The target was an (R)-specific enoyl-CoA hydratase from the Bacteroidota/Chlorobiota group.

Target sequence: MLKVGDTYEMPFSLTQEQVNAFAELSGDKNPVHIDATFAANTSFKKPIVHGIFSAAIFSRILGTIFPGDGTIYLGQTLQFKRPVYPGEDYQARVEVVSLDGRSSATITTVLTHVATGKAVIEGEAKVMHKELIP

Starting nanobody, numbered sequentially along the chain: QGQLVESGGGLVQPGGSLRLSCADAGDTSRVNWYAWYRQAPGKERELVARIFSDGFMYYADFVKGRFTISRDNAKSTLYLQMNSLKPEDTAMYYCAREDASEPDKLYWGQGTRVTVSA

This is the structural model for those sequences.
């Protein structure tokens, strides 16, 4: 049973090949993600991961690990504070901050750049699980 | 608020060892990561090592296996074991923490001085 204060963390990294595949799948082919020459002429200086694609780590954690299988993902807020770069290391962290007593939880979701220690994504998820969440 | 207190600094000869400690008197239940930073005279403060709450560790390239970050959760204490010290390791060493609930807000210790000279 999930409790307030429970946490889960895992490392996260994406390759440029994975970013290119997401661009094809999603149709989001903004050149800032896939064209090194274009990205070099931006403040990012090299291609960046789609913010939404970076946040997919939270769906993976919530839906398959913590709480796990059977979790219904009801909502998610996201702030894209800093760019995520392919090939760099990040740490995802989720933390249960409240329970409503009706099988629903509010969970903070943060992605941190390992080398700088700075948050690149912040947000909150709302999830439901009939068996794992009181 | 951070209540981090470093100790263990001092004067050591090249090739020597020191173990730095950082006691955290605050509530550690929400810590995202701890880190050691250093600042040599005339230089910017730079990361030495970081440890996340799950034990994942990161070291700056200049460390080259000479330093080890660790923590003792029972004592709420962070350590930096420094071996094979070089004159260029001379700096003020600081511990820092970030809480998961306050991203980008760092709590700093006051620092401990390390001097490596013959």
């Amino acid at each position: 049973m999930l409790k307030v204060g429970d946490t889960y963390e895992m490392p996260f990294s994406l390759t440029q090949e994975q970013v290119n595949a997401f661009a094809e799948l999603s149709g989001d082919k903004n050149p800032v993600h896939i064209d090194a020459t274009f990205a070099a002429n931006t403040s990012f200086k090299k291609p960046i991961v789609h913010g939404i694609f970076s946040a997919a780590i939270f769906s993976r954690i919530l839906g398959t690990i913590f709480p796990g299988d059977g979790t219904i993902y009801l909502g998610q807020t996201l702030q894209f504070k800093r760019p995520v770069y392919p090939g760099e290391d990040y740490q995802a962290r989720v933390e249960v901050v409240s329970l409503d007593g009706r099988s629903s939880a509010t969970i903070t979701t943060v992605l941190t750049h390992v080398a700088t220690g700075k948050a690149v994504i912040e947000g909150e998820a709302k999830v439901m699980h009939k068996e794992l969440i009181p | 608020q951070g209540q981090l207190v470093e100790s263990g600094g001092g004067l050591v000869q090249p090739g020597g060892s020191l173990r730095l400690s950082c006691a955290d008197a605050g509530d550690t239940s929400r810590v995202n990561w701890y880190a050691w930073y250093r600042q040599a005279p005339g230089k910017e403060r730079e990361l030495v090592a970081r440890i996340f709450s799950d034990g994942f560790m990161y070291y700056a390239d200049f460390v080259k296996g000479r330093f080890t970050i660790s923590r003792d959760n029972a004592k709420s204490t962070l350590y930096l074991q420094m071996n094979s010290l070089k004159p260029e390791d001379t700096a003020m060493y600081y511990c820092a923490r970030e809480d998961a609930s306050e991203p980008d807000k760092l709590y700093w210790g006051q620092g401990t001085r390390v001097t490596v000279s013959a």

All structures and effects described here were predicted, and none came from a measurement.

The first mutant, S29K in CDR1 of the nanobody, was predicted to bind better than the starting design. Ser29 had only grazed target Arg93, and Lys29 did the same, so the contacts did not explain the gain. The mutant became the template, the best design so far and the basis for further edits.

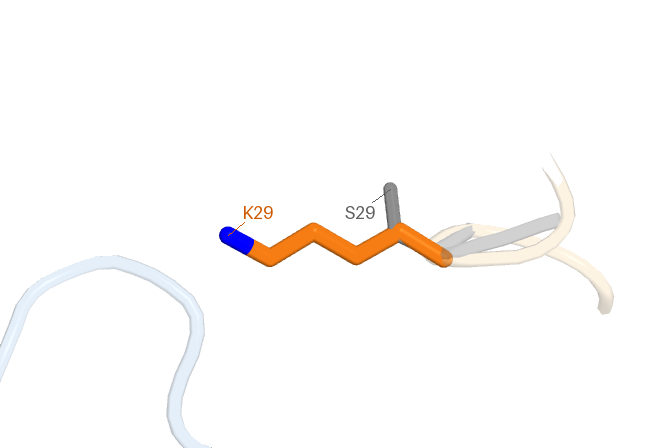
Close-up of S29K, with the old side chain in gray and the new one in orange; target residues, blue in other close-ups, are too distant to be drawn. These views use one predicted model apiece and draw its polar contacts as dashes; the text follows the consensus of the predictions, so the two can differ.

With W33L, also in CDR1, the nanobody was expected to be a far weaker binder than the template. Trp33 had lain against target Gly117 and donated a hydrogen bond to its backbone, whereas the leucine mutant could not be placed reliably on the target. Glycine leaves the main chain exposed, and a flat ring probably covered it better than a branched aliphatic group could. Trp33 was retained.

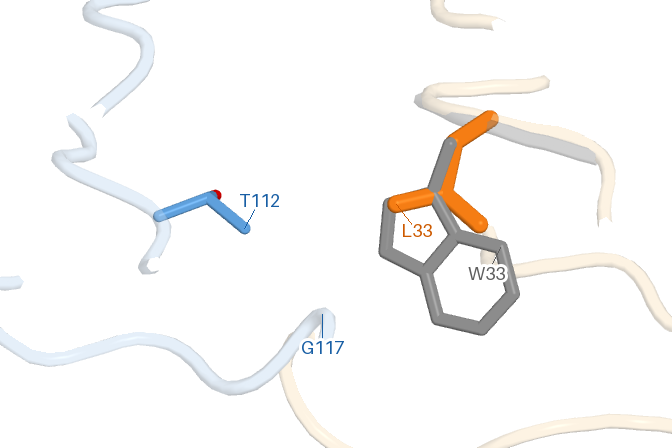
W33L overlaid on the template's pose, with target Thr112 and Gly117.

Combining W33F with E98Q in CDR3 gave a mutant predicted to bind far worse, and it was set aside. In the template, Trp33 had engaged target Gly117, which Glu98 only brushed; the mutant yielded no dependable complex. Phenylalanine kept a ring but lacked the hydrogen-bond donor, and glutamine removed a charge. This mutant alone could not show which edit mattered.

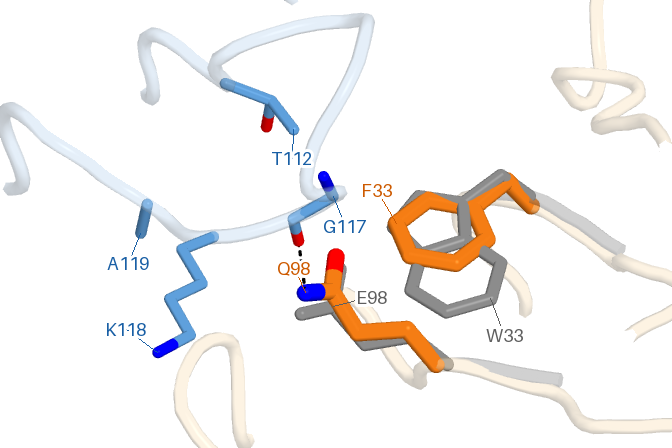
W33F and E98Q, with target Thr112, Gly117, Lys118 and Ala119.

The CDR2 edit Y58V was expected to make a much weaker binder. Tyr58 had rested on Val114 and Ala115, in the same target loop as Gly117, and with valine the binding mode became uncertain. A hydrophobic side chain without the reach and broad face of the ring was apparently insufficient, and the template kept Tyr58.

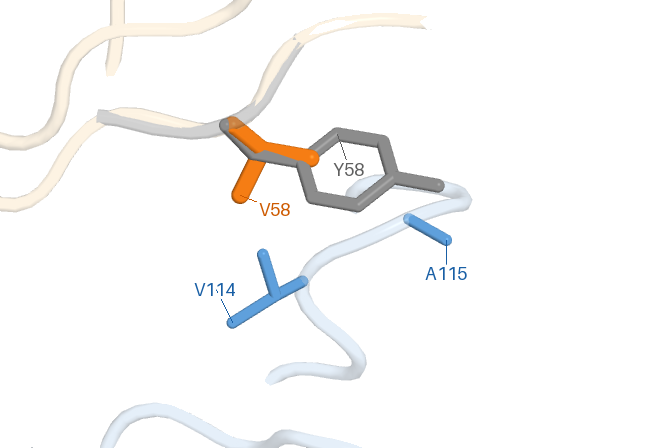
Y58V superimposed on the template's pose, beside target Val114 and Ala115.

A mutant carrying R50W and Y58F, both in CDR2, was predicted to bind far worse and was discarded. Arg50 had hydrogen-bonded to the backbone of target Val114, Ala115 and Thr116 while lying against Gly117, with Tyr58 alongside the same loop. No credible arrangement emerged for the mutant. Tryptophan cannot reproduce the spread of donors that arginine offers to backbone carbonyls, a plausible cause, although loss of the Tyr58 hydroxyl may also have contributed.

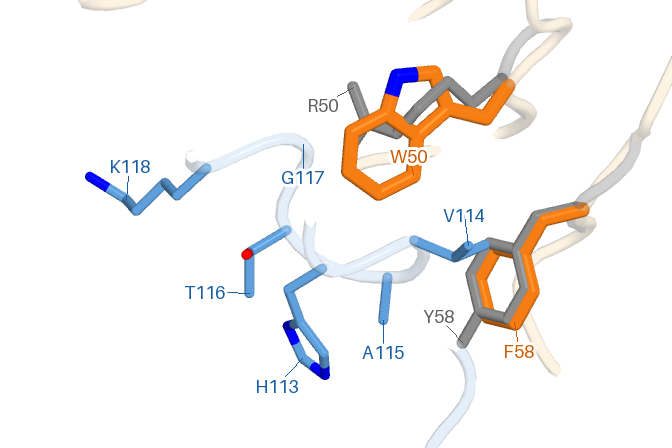
R50W and Y58F overlaid on the template's pose, with target residues His113 to Lys118.

The W33Y mutant was expected to be a stronger binder. Like the tryptophan before it, Tyr33 sat against target Gly117 and hydrogen-bonded to its backbone. The unchanged contacts left the gain unexplained, though the smaller ring may have fitted the loop more comfortably. W33Y joined S29K in the template.

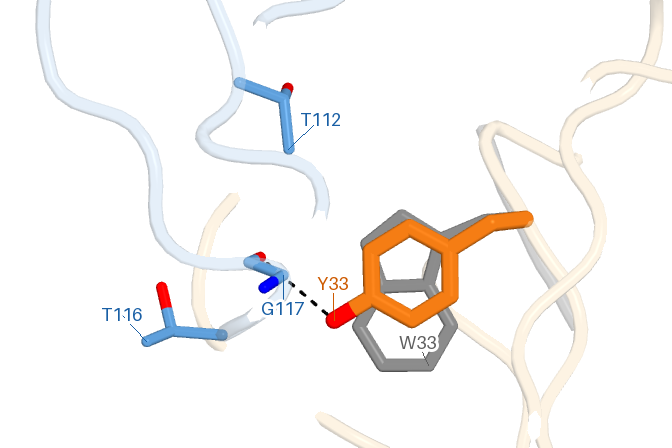
W33Y, with target Thr112, Thr116 and Gly117.

Together, F56T in CDR2 and E98Y in CDR3 produced a nanobody predicted to bind far worse, and neither was kept. In the template, Phe56 had covered target Pro11, Asp89 and Val114, but Thr56 barely reached Gln91 and Val114. Tyr98 remained peripheral, skimming target Thr112, Gly117 and Ala119.

Elsewhere, binder Arg30 lost its packing against target Glu95, as did binder Tyr58 against Val114. Binder Ala100 shifted from target Arg93 to Val110, while Arg93 gained a backbone hydrogen bond from binder Lys29 and contact with Asn32. Removing the ring at position 56 may have loosened the interface, but the edits were not tested separately.

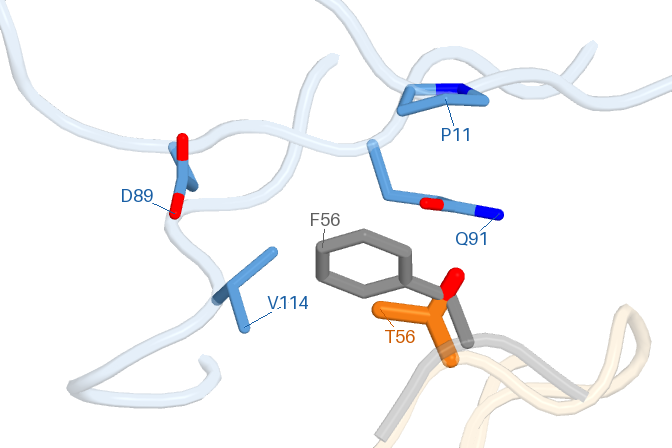
F56T, with target Pro11, Asp89, Gln91 and Val114.

The Y33R mutant was predicted to bind much worse. Tyr33 had supplied both packing and a hydrogen bond at target Gly117, and with arginine no well-defined complex was obtained. Arginine can donate hydrogen bonds, so the result suggested that a flexible, charged donor was no substitute for an aromatic ring. Tyr33 stayed.

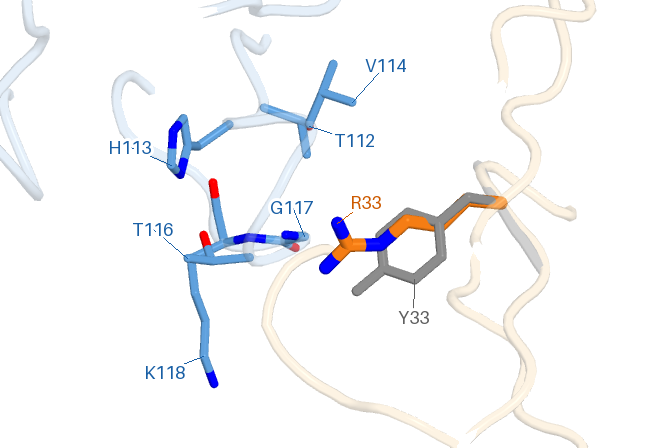
Y33R placed on the template's pose, near target Thr112, Val114, Thr116 and Gly117.

A far weaker binder was expected from Y58M, which was not adopted. The mutant had no reliable placement in which to compare Met58 with the tyrosine's contacts on target Val114 and Ala115. Methionine is longer than valine yet also fared poorly, pointing to a need for the tyrosine's shape or hydroxyl beyond simple hydrophobicity.

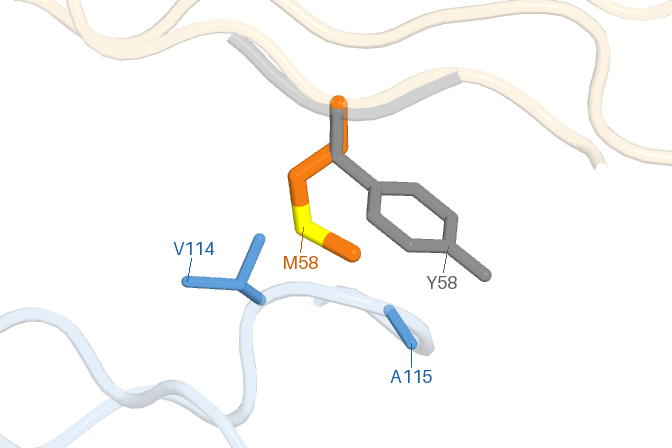
Y58M overlaid on the template's pose, with target Val114 and Ala115.

Pairing N32F in CDR1 with K105V in CDR3 gave a mutant predicted to bind far worse. Asn32 had hydrogen-bonded to target Thr112, whereas Phe32 pressed against Glu9, Gln91, Arg93 and Thr112. Binder position 105 made no lasting contact as either residue. Packing was lost between binder Arg30 and target Glu95 and between binder Phe52 and target Thr112, along with the backbone hydrogen bond from binder Asp54 to target Glu9. A bulky nonpolar ring in this polar patch may have displaced its neighbours, although an effect of K105V could not be excluded. Both edits were dropped.

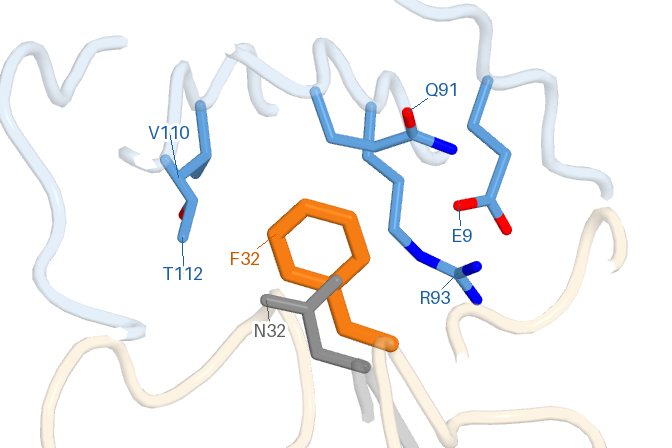
N32F among target Glu9, Gln91, Arg93, Val110 and Thr112.

The adjacent edits N32S and Y33E were expected to yield a much weaker binder and were not carried forward. Asn32 and Tyr33 had tied CDR1 to target Thr112 and Gly117, and without them the nanobody's position was unresolved. Serine may have been too short to reach its partner, and glutamate offered neither a ring nor a donor for a backbone carbonyl. Either edit could have been responsible.

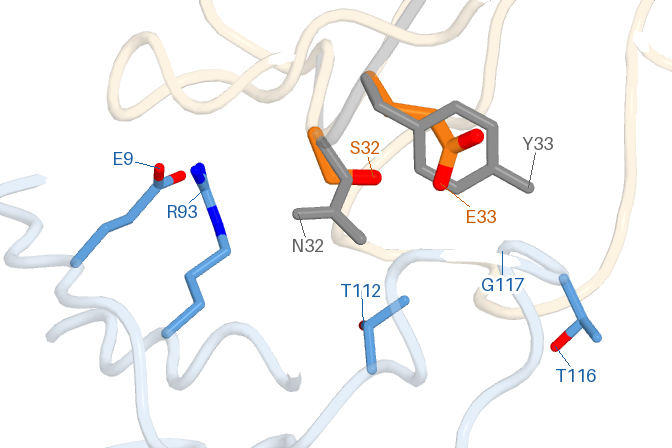
N32S and Y33E superimposed on the template's pose, with target Glu9, Arg93, Thr112, Thr116 and Gly117.

With F56I and the CDR3 edit D104Y, the nanobody was predicted to bind far worse. Asp104 had formed salt bridges with target Lys81 and Arg82 and a hydrogen bond to the Ala119 backbone, despite the nearby negative charge of Glu122. The mutant gave no trustworthy complex. Losing the charge pairing was a likely cause, but the Phe56 ring was removed at the same time. The template was unchanged.

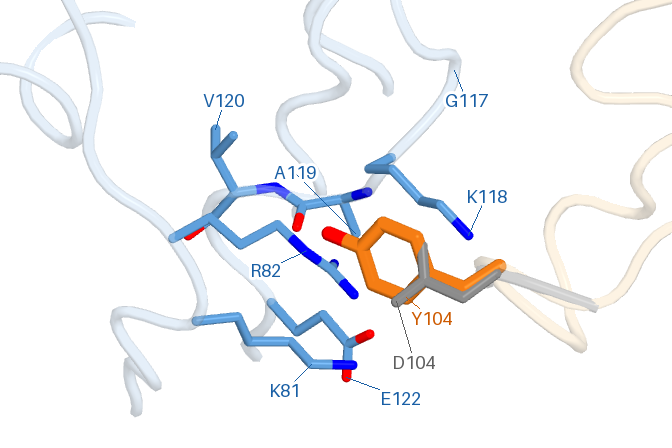
D104Y overlaid on the template's pose, near target Lys81, Arg82, Ala119 and Glu122.

The mutant bearing Y33T and R50Q was expected to be a far weaker binder and was rejected. Tyr33 and Arg50 had together gripped the target backbone from Val114 to Gly117, and their replacement left no convincing binding mode. The shorter polar side chains probably could not span the same distances, though their separate effects were unknown.

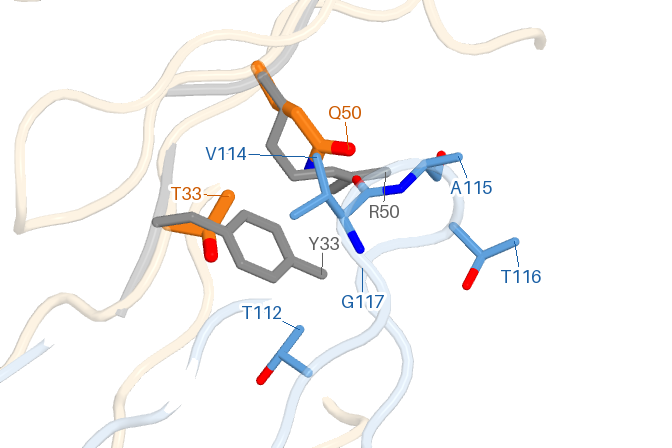
Y33T and R50Q placed on the template's pose, with target Thr112 and Val114 to Gly117.

On its own, D104T gave a mutant predicted to bind much worse. Threonine can hydrogen-bond but cannot replace the salt bridges from Asp104 to target Lys81 and Arg82, and the complex could not be modelled with confidence. This single edit implicated the carboxylate more directly, and Asp104 was retained.

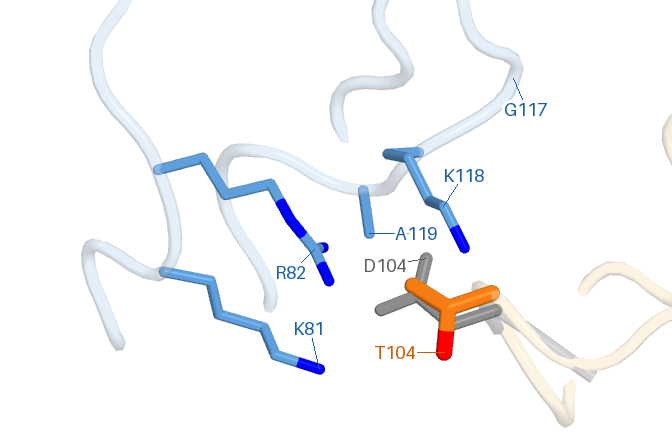
D104T superimposed on the template's pose, with target Lys81, Arg82 and Gly117 to Ala119.

The combination of F56Y in CDR2 and P103L in CDR3 was predicted to bind better. Tyr56 kept a ring on target Val114 and exchanged contacts with Pro11 and Asp89 for Gln91. Where Pro103 had met only target Glu122, Leu103 also reached Val110 and Ala119. Binder Asp104 no longer lay close to the like-charged Glu122, while binder Asp54 lost its backbone hydrogen bond to target Glu9. Wider nonpolar contact and reduced repulsion could account for the gain, but neither edit could be credited alone. Both entered the template.

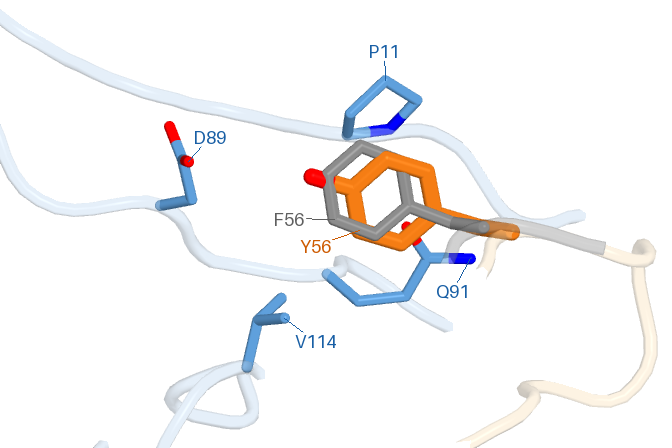
F56Y, with target Pro11, Asp89, Gln91 and Val114.

Relative to this template, the D104N mutant was expected to be a far weaker binder. Asp104 had still engaged target Lys81, Arg82 and the Ala119 backbone, but with asparagine no reliable orientation was found. Because asparagine nearly matches aspartate in size and shape, the negative charge appeared to be the essential feature. The edit was dropped.

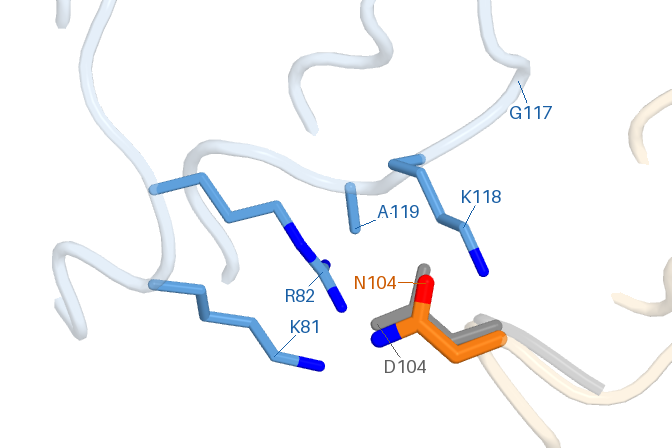
D104N overlaid on the template's pose, with target Lys81, Arg82 and Gly117 to Ala119.

The CDR2 mutant D54P was predicted to bind far worse and was not kept. Asp54 had hydrogen-bonded to target Gln91 and lain against Glu9 despite their like charges. Pro54 made no persistent contact, although binder Tyr56 gained packing on target Pro11. Any relief of repulsion seemed to be outweighed by the lost contacts or by proline's constraint on the loop.

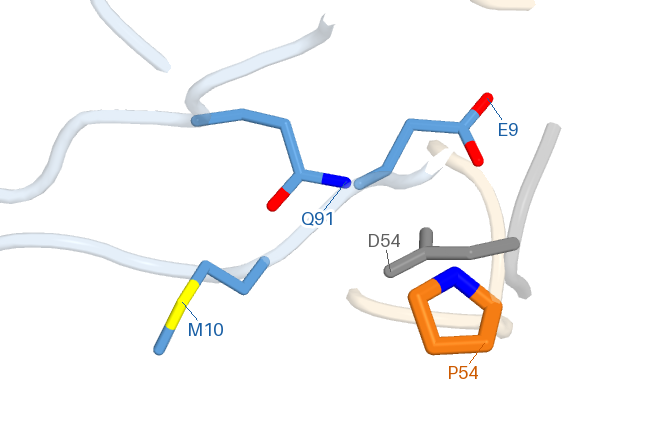
D54P, with target Glu9, Met10 and Gln91.

With Y33F, the nanobody was predicted to bind about as well as the template, which kept Tyr33. Phe33 still lay against target Gly117 but made no hydrogen bond, suggesting that the ring mattered more than the hydroxyl. This also cast suspicion on E98Q in the earlier pairing with W33F, although that mutant had been built on a different template.

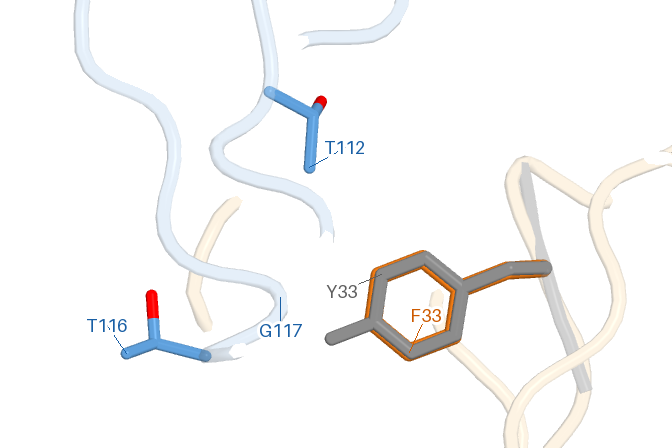
Y33F, with target Thr112, Thr116 and Gly117.

The best design overall carried S29K, W33Y, F56Y and P103L. It was expected to be a far stronger binder than the starting nanobody, and its interface was modelled with confidence.

Final sequence: QGQLVESGGGLVQPGGSLRLSCADAGDTKRVNYYAWYRQAPGKERELVARIFSDGYMYYADFVKGRFTISRDNAKSTLYLQMNSLKPEDTAMYYCAREDASELDKLYWGQGTRVTVSA

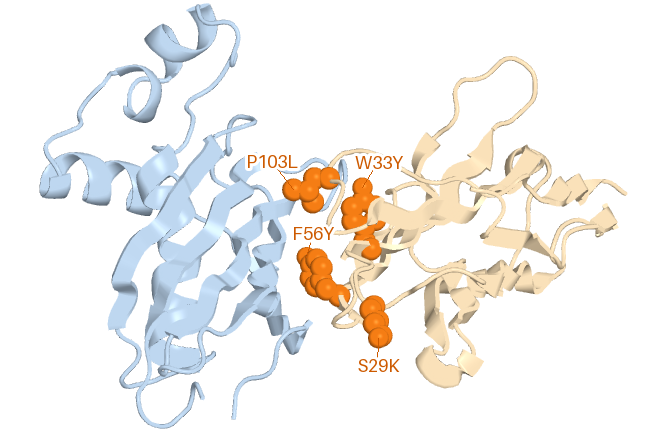
The whole final complex, with the target in pale blue, the binder in pale orange and the side chains that differ from the start as orange spheres.

The predictions favored a binder that held the target loop from Val114 to Gly117 with an aromatic ring at position 33, tyrosine or phenylalanine, together with Arg50 for backbone hydrogen bonds and Tyr58 for packing. They also favored a negatively charged Asp104 opposite target Lys81 and Arg82. Tyrosine at 56, on target Val114, and leucine at 103, on target Val110 and Ala119, were preferred as a pair, and lysine at 29 helped for no evident reason. Along the target's strands, the best design kept the small polar Asn32 and Asp54 as partners for target Thr112 and Gln91. Binder Arg30, Phe52, Ser53 and Ala100 also contacted these strands but were never varied.

The predictions argued against nonaromatic residues at binder positions 33 and 58, neutral residues at 104 and proline at 54. Less certainly, because the evidence came only from paired edits, they disfavored replacing Arg50, removing the ring at 56 and placing a bulky hydrophobic group at 32.